# Editing a minibinder against an Imm10 family immunity protein

The binder covers a patch of exposed strands, neighbouring loops and a helical stretch on an Imm10 family immunity protein from Rhodobacterales. The target sequence may represent a single domain.

Target: MHPKKFKHASASKEADYEMVAFGEASDGSTDYLLLQLAYEFDDQDRVAGMDGIYLEINDQAHGAYKVVHRIDVFLNAVIVHFSPHQLELTDDLNPFGISFENVDCLSSDVCEMLAGMARRAGIDFENKPTEY

Starting binder, 94 residues: LKIKEGSYFNARYYPKKKRILDDGKTLIEVIIDRAYLLEDGRVLVVYRIIIKKLNDDGTITIKEIEESVIIPKEKLKNLHDDVLDEVEEKIKKQ

The predicted pose of the binder on its target:
């Protein structure tokens, strides 16, 4: 796995969901990875399989719910383990590694939101006190 | 239709949505492929509707519909739900 260098990371609370987004550019015009988790799920969300973390990589066509299994956070990197078939992606993209030259990109807000998402979704999470 | 360089509008904040109809056999999925901010402040949205139906014989029929629409920017947040409602209504009338 060869981590992609991204320059941007953000954590935000939207009206209906939390979002963590990583990107080469801040406007999503290039490569990105985002994670979204709704605050609440209704019956349609549960029936349609939208009752979990939404993962999208580079294109909404490459997006899926409930495919993330593990998130590892390092001082300078985030590693996302997922099921690539459901995103119509190849196995060589799993895990998806993101590295930052500026470790301040991985703010406490981003790391805390990732941990909270993982806890709410019942997936594995580790915050490692080392560089990747 | 002229789209300025750099007028790309990222719809990534509005996740793709899907809905299972009351028959339990029909799944509708709405995917935004691209969105562009126009000079007048409206958004051109290129999107897809994927309809998957589980047939009585156990096979799955898949229909993909490509669409585009120009809408006010503030309505982008409602696009997925509005399209899902429209498609569900059309299917119920067949």
């Amino acid at each position: 796995m060869h981590p992609k260098k991204f320059k941007h990371a953000s954590a935000s609370k939207e009206a209906d969901y939390e979002m963590v987004a990583f990107g080469e550019a801040s406007d999503g015009s290039t490569d990105y990875l985002l994670l979204q988790l709704a605050y609440e799920f209704d019956d349609q969300d549960r029936v349609a399989g939208m009752d979990g973390i939404y993962l999208e990589i580079n294109d909404q066509a490459h997006g899926a719910y409930k495919v993330v299994h593990r998130i590892d956070v390092f001082l300078n990197a985030v590693i996302v383990h997922f099921s690539p078939h459901q995103l119509e992606l190849t196995d060589d993209l799993n895990p998806f590694g993101i590295s930052f030259e500026n470790v301040d990109c991985l703010s406490s807000d981003v790391c805390e939101m990732l941990a909270g998402m993982a806890r709410r979704a019942g997936i594995d999470f580790e915050n490692k006190p080392t560089e990747y | 239709l002229k789209i300025k360089e750099g007028s790309y509008f990222n719809a990534r904040y509005y996740p793709k949505k899907k809905r299972i109809l009351d028959d339990g056999k029909t799944l509708i999925e709405v995917i935004i492929d691209r969105a562009y901010l126009l000079e007048d402040g409206r958004v051109l949205v290129v999107y897809r509707i994927i309809i998957k139906k589980l047939n009585d014989d156990g096979t799955i029929t898949i229909k993909e519909i490509e669409e585009s629409v120009i809408i006010p920017k503030e309505k982008l947040k409602n696009l997925h739900d509005d399209v899902l409602d429209e498609v569900e209504e059309k299917i119920k009338k067949q």

Every structure and outcome here is predicted, and none rests on a binding measurement.

At the start, a long binder loop lies across the target's strands, the binder's first strand meets the helical stretch, and its second strand runs beside target Q60. Each mutant is built on and compared with the template, the best design up to that point. Edits always refer to the binder.

## R12N

Relative to the starting template, R12N strengthens the predicted association. The loop arginine packs on target Y32 and L34 and hydrogen-bonds to the S26 backbone, while its own backbone bonds to target Q36. Asparagine keeps the packing without those bonds, and binder Y8 gains contact with target G28. A shorter, uncharged side chain may let the loop settle more easily. R12N enters the template.

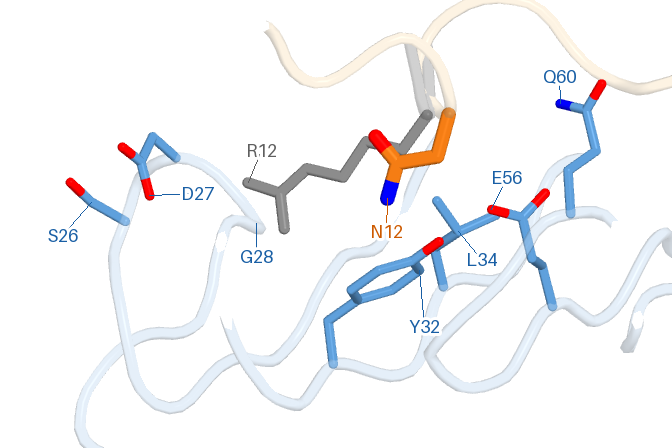
R12N near target S26, Y32 and L34, with the old side chain gray, the new one orange and target residues blue. Each close-up shows one of several predicted models, with close polar atoms joined by dashes; the description keeps to bonds found in a majority of the models.

## K16R

Once K16R is introduced, the binder is predicted to be weaker. The loop lysine packs against target Y54, Q60 and G63 and hydrogen-bonds to the G63 backbone. Arginine bonds to the backbones of target A61 and G63 but loses the packing. Binder A11 gains a bond to target Q60, while binder Y14, K18 and H80 lose hydrogen bonds. The charge is unchanged, so the broader tip is the likely problem. K16 stays.

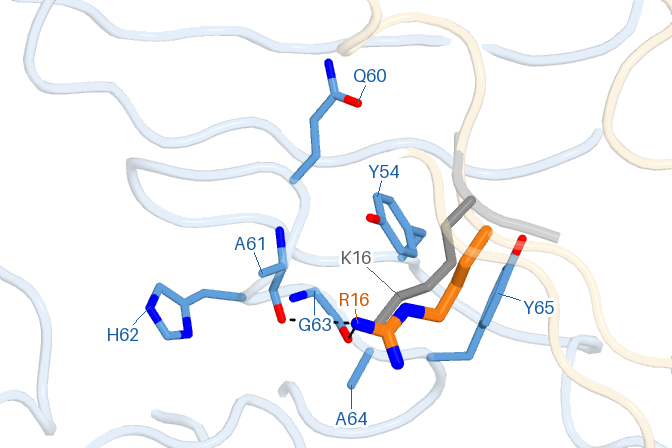
K16R among target Y54, Q60, A61, G63 and Y65.

## Y8L and K18F

The Y8L/K18F mutant looks like a far worse binder than the template in the prediction. In the template, loop residue Y8 rests on target G28 and S29, and first-strand K18 packs on target A48 and M50 and bonds to the A48 backbone. The mutant has no reliable placement, so neither its contacts nor the responsible edit can be identified. Both are dropped.

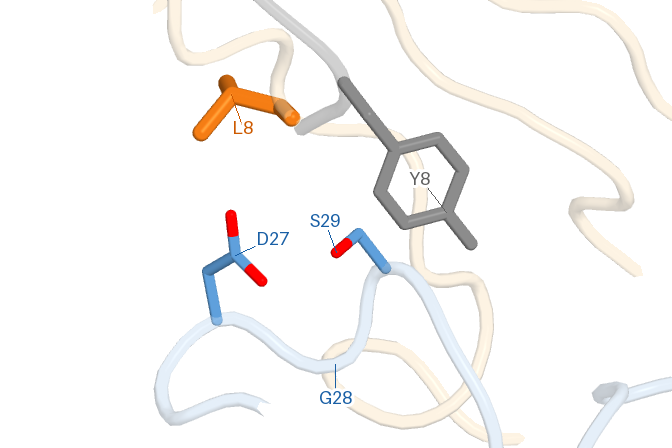
Y8L near target D27, G28 and S29, with the mutant overlaid on the template's pose.

## N10Y and R48Q

N10Y with R48Q on the target: a probable wash in predicted binding. In the binder loop, tyrosine keeps the asparagine's contact with target D27 and adds G28. On the third strand, binder R48 only grazes target A61, and glutamine makes no lasting contact. Both changes seem peripheral, although opposing effects could cancel. The template is unchanged.

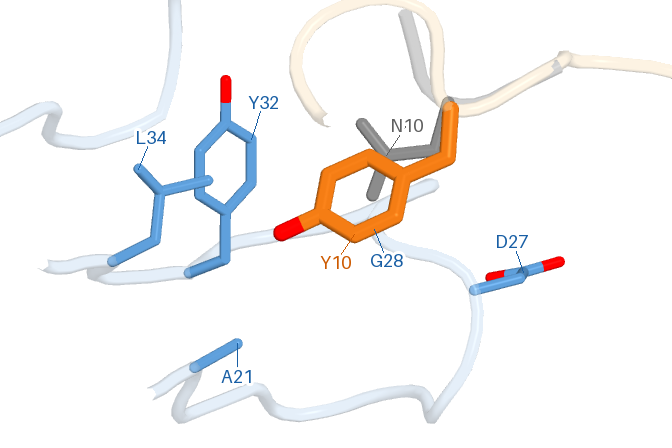
N10Y beside target D27, G28 and Y32.

## R19Y and V30E

Together, R19Y and V30E greatly weaken the predicted association. In the template, R19 on the first strand brushes target Q44, and V30 on the second brushes target Q60. Such light contacts do not explain why the mutant cannot be placed with confidence. Glutamate favors strands less than valine does, so the binder's own fold may suffer. Neither edit is kept.

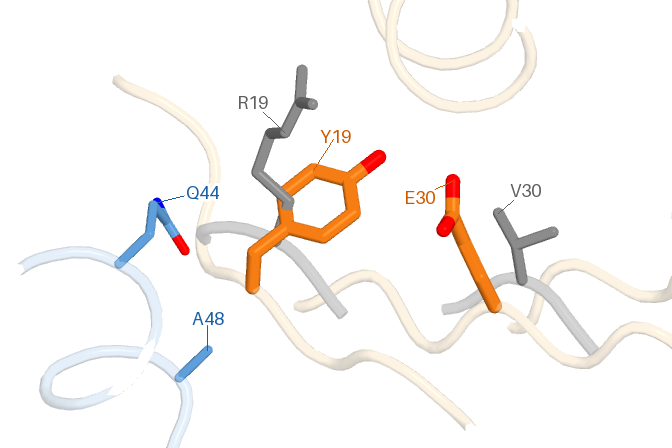
R19Y and V30E with target Q44 and A48, the mutant overlaid on the template's pose.

## K16F

With K16F in place, the modelled binder becomes weaker. Phenylalanine packs on target Y54, Q60 and Y65 and preserves the bond from the binder's backbone to Y65. It loses the packing on target G63 and cannot supply lysine's hydrogen bond to that backbone. Together with K16R, this suggests that the site prefers a slim chain with a polar tip. The template keeps K16.

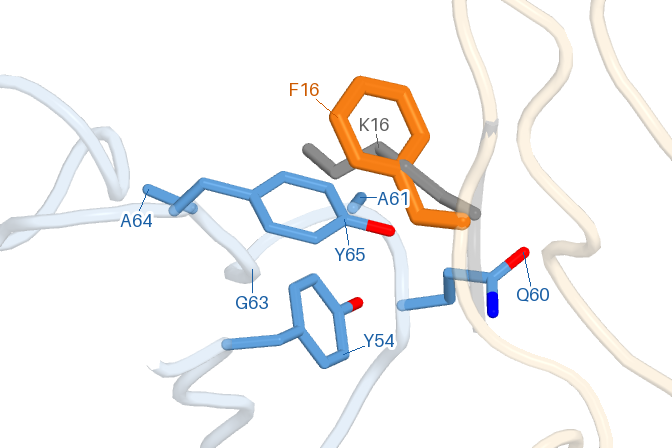
K16F beside target Y54, Q60, G63 and Y65.

## P15A

The P15A mutant looks like a better binder than the template in the model. The loop proline packs on target Y17, Q36 and Y54, whereas alanine touches only Y54. Next door, the backbone of binder K16 gains a hydrogen bond to target Q60. Removing the ring may relieve crowding or free the backbone enough to outweigh the lost packing. P15A is carried forward.

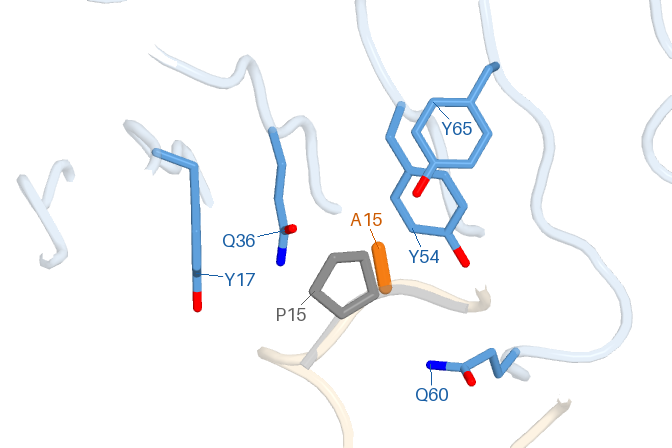
P15A facing target Y17, Q36, Y54 and Q60.

## K16A

K16A on the target: a probable large impairment of modelled binding. A methyl group can replace neither lysine's packing on target Y54, Q60 and G63 nor its bond to the G63 backbone, and no dependable pose emerges. Arginine and phenylalanine, which still reach the target, cost less. Lysine appears to be an anchor that needs both its length and its amino group, and it stays.

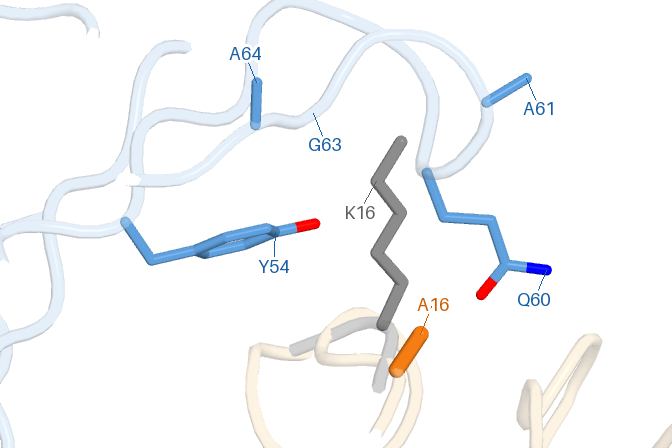
K16A near target Y54, Q60 and G63.

## K18M and I20V

Relative to the template, K18M with I20V strengthens the computed association. Both lie on the binder's first strand. Methionine gives up lysine's contacts with target A48, including the hydrogen bond, but keeps M50 and reaches Y65. A flexible, nonpolar chain plausibly suits those neighbours. Valine retains isoleucine's packing on target V47 and A48 and its backbone bond to Q44. The contacts change at position 18, but the credit cannot be divided. Both edits join the template.

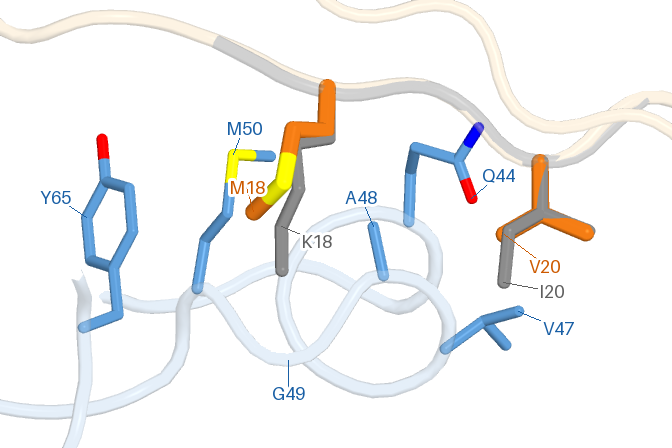
K18M and I20V along target Q44, V47, A48, M50 and Y65.

## G6N and V20R

Once G6N and V20R are introduced, the binder is expected to be far weaker. Binder G6 is a loop residue with no persistent target contact, while V20 rests on target V47 and A48. The mutant's position is too uncertain to give contacts. A long, charged arginine may fit that nonpolar spot poorly, though losing glycine could also strain the loop. Both are discarded.

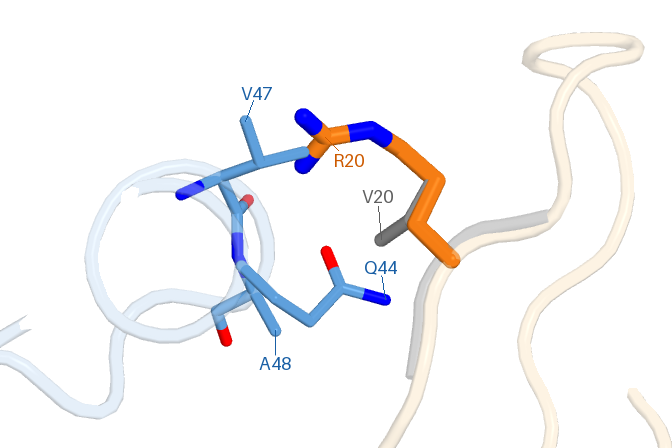
V20R by target Q44, V47 and A48, with the mutant overlaid on the template's pose.

## I31H and I32R

The I31H/I32R mutant is predicted to be a worse binder than the template. On the second strand, histidine keeps binder I31's packing on target Q60 and bonds to its backbone, but loses A61. Arginine retains binder I32's backbone bond to Q60, packs on it and forms a salt bridge with target E56. Binder K16 loses its backbone bond to Q60. The new polar contacts may not repay the removal of water or the loss of strand-favoring isoleucines. The isoleucines remain.

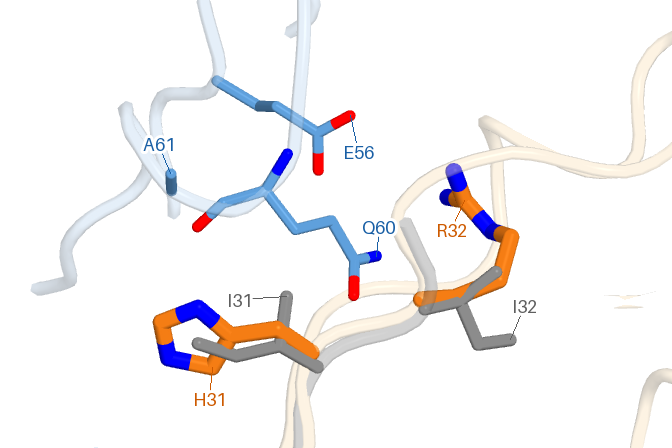
I31H and I32R near target E56, Q60 and A61.

## N12V and Y13P

N12V with Y13P on the target: a probable improvement in predicted binding. Binder N12 here packs on and hydrogen-bonds to target Y32, whereas valine only skims L34 and Q60. Proline keeps the tyrosine's packing on target M19 and backbone bond to Y17, and adds a backbone bond to Q36. Binder A11 settles onto target G28 and Y32, although binder K16 loses its bond to Q60. The pair may hold the loop in a better-fitting shape, and both are adopted.

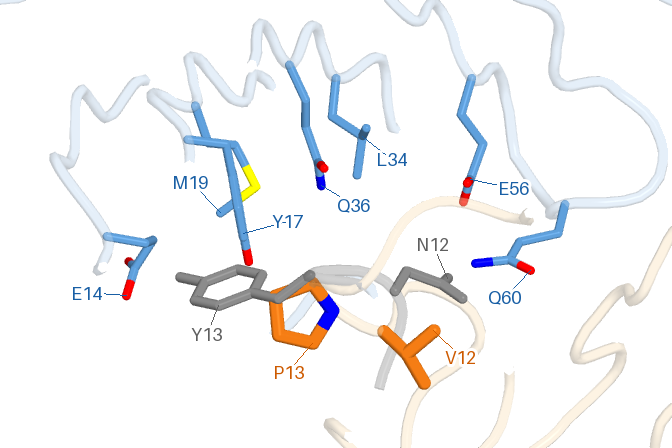
N12V and Y13P over target Y17, M19, L34, Q36 and Q60.

## Y14E and V20Q

Compared with the template, Y14E and V20Q sharply weaken the modelled association, leaving no trustworthy pose. In the template, the backbone of loop residue Y14 bonds to target Q60, and V20 packs on target V47 and A48. As with V20R, a polar side chain replaces a nonpolar one at that spot, but again a second edit clouds the cause. Glutamate may also be unwelcome on this acidic target. Neither edit survives.

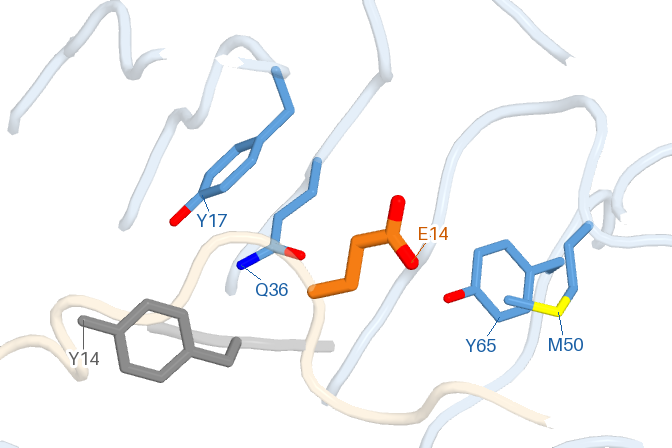
Y14E near target Y17, Q36, M50 and Y65.

## A11S and A15K

After A11S and A15K, the binder becomes much weaker in the prediction. Serine keeps binder A11's contact with target Y32 but loses G28. Lysine extends beyond binder A15's contact with target Y54 to reach Q36 and Y65. The wider contact does not rescue the pair. Since alanine also outperforms proline here, position 15 may favor a small residue, though serine could share the blame. Both alanines stay.

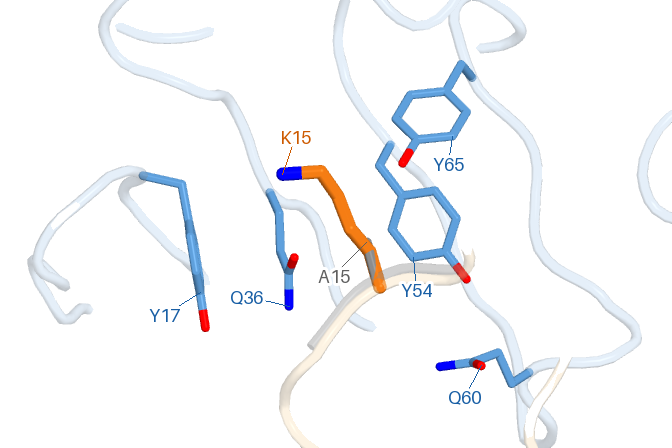
A15K among target Y17, Q36, Y54 and Y65.

## P13A

The P13A mutant looks like a worse binder than the template in the computation. Alanine preserves the backbone bonds to target Y17 and Q36 but loses proline's packing on M19. The loop's contacts also shift: binder A11 leaves target G28 and Y32, while binder Y8 meets target S29 and binder V12 meets Y32. The ring probably supplies both nonpolar contact and loop shape. P13 is retained.

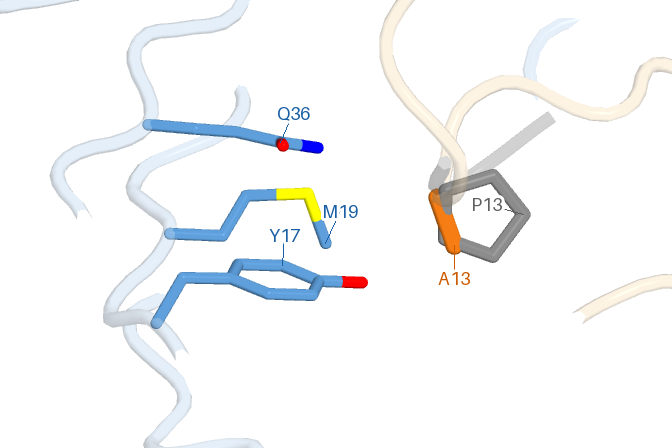
P13A next to target Y17, M19 and Q36.

## N10R and A11M

N10R with A11M on the target: a probable improvement in computed binding. Binder N10 makes only glancing contacts, whereas arginine packs on target S29 and T30, forms a salt bridge with D31 and bonds to the N58 backbone. Methionine extends alanine's packing on target G28 and Y32 to A21 and L34, and its backbone bonds to that of G28. Charge pairing at the target loop and nonpolar packing on the strands could both contribute. Both edits enter the template.

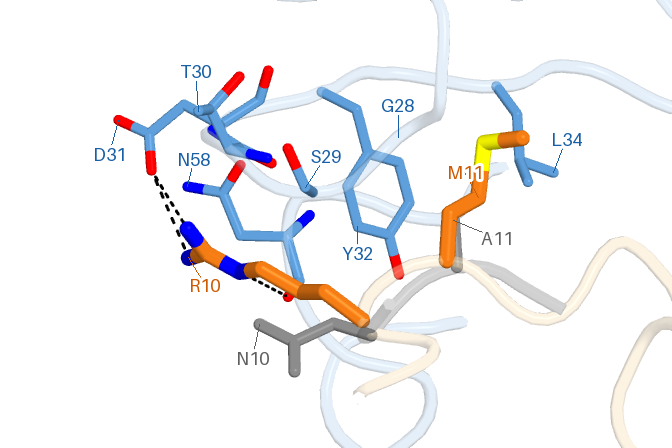
N10R and A11M against target G28, S29, T30, D31, Y32, L34 and N58.

## R10I

Relative to the template, R10I weakens the predicted association. Isoleucine only brushes target D27, giving up the D31 salt bridge, the N58 hydrogen bond and the packing on S29 and T30. Binder Y14 gains contact with target Y17, and binder K16 loses packing on target G63. This single edit supports a contribution from arginine, probably through its reach and charge. R10 stays.

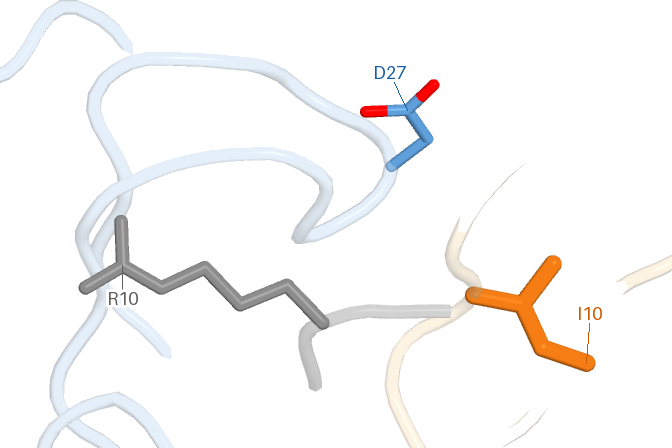
R10I near target D27, with the template overlaid on the mutant's pose.

## M11L and H80D

Once M11L and H80D are introduced, the binder is predicted to be far weaker. Branched leucine holds none of methionine's contacts with target A21, G28, Y32 and L34. On the binder's helix, aspartate loses histidine's hydrogen bond to target Q60. The backbones of binder A15 and K16 gain bonds to target Q36 and Y54 respectively, but binder R10 and K16 lose some packing. Poorer shape, the added negative charge or both may be responsible. Neither edit is kept.

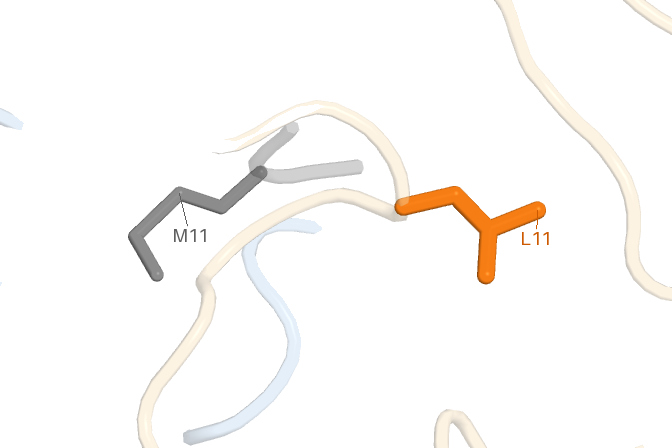
M11L with the template overlaid on the mutant's pose, and no target residue near enough to draw.

## The resulting design

The best design is the N10R/A11M mutant, which carries N10R, A11M, R12V, Y13P, P15A, K18M and I20V relative to the start. Its predicted binding is far better than the starting design's, and its interface is modelled with confidence.

Final binder: LKIKEGSYFRMVPYAKKMRVLDDGKTLIEVIIDRAYLLEDGRVLVVYRIIIKKLNDDGTITIKEIEESVIIPKEKLKNLHDDVLDEVEEKIKKQ

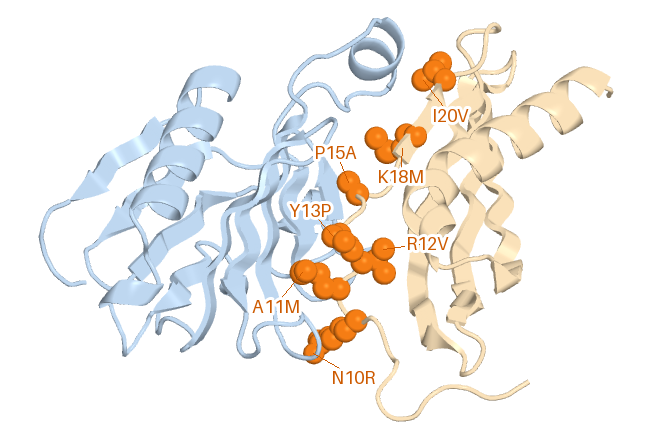
The whole final complex, with the target pale blue, the binder pale orange and side chains that differ from the start as orange spheres.

## What the target wants

The predictions favor an interface carried by binder positions 10 to 20. The clearest requirement is lysine at 16, packing on target Y54 and Q60 and bonding to the G63 backbone. Single edits also favor arginine over isoleucine at 10, near target D31, proline over alanine at 13, on target M19, and alanine over proline at 15, beside target Y54.

Paired edits give less certain support to methionine at 11, across target A21, Y32 and L34, valine at 12, and methionine at 18, against target M50 and Y65. Position 20 seems to need a compact nonpolar side chain for target V47 and A48. Binder Y14, I31, I32 and H80 all engage target Q60 and appear worth preserving.

The models argue against replacing binder K16 and, more tentatively, against long polar residues at 20, bulk at 15 and polar substitutions in the second strand. Extra contacts alone are a poor guide here, since a smaller side chain sometimes gives the better predicted binder.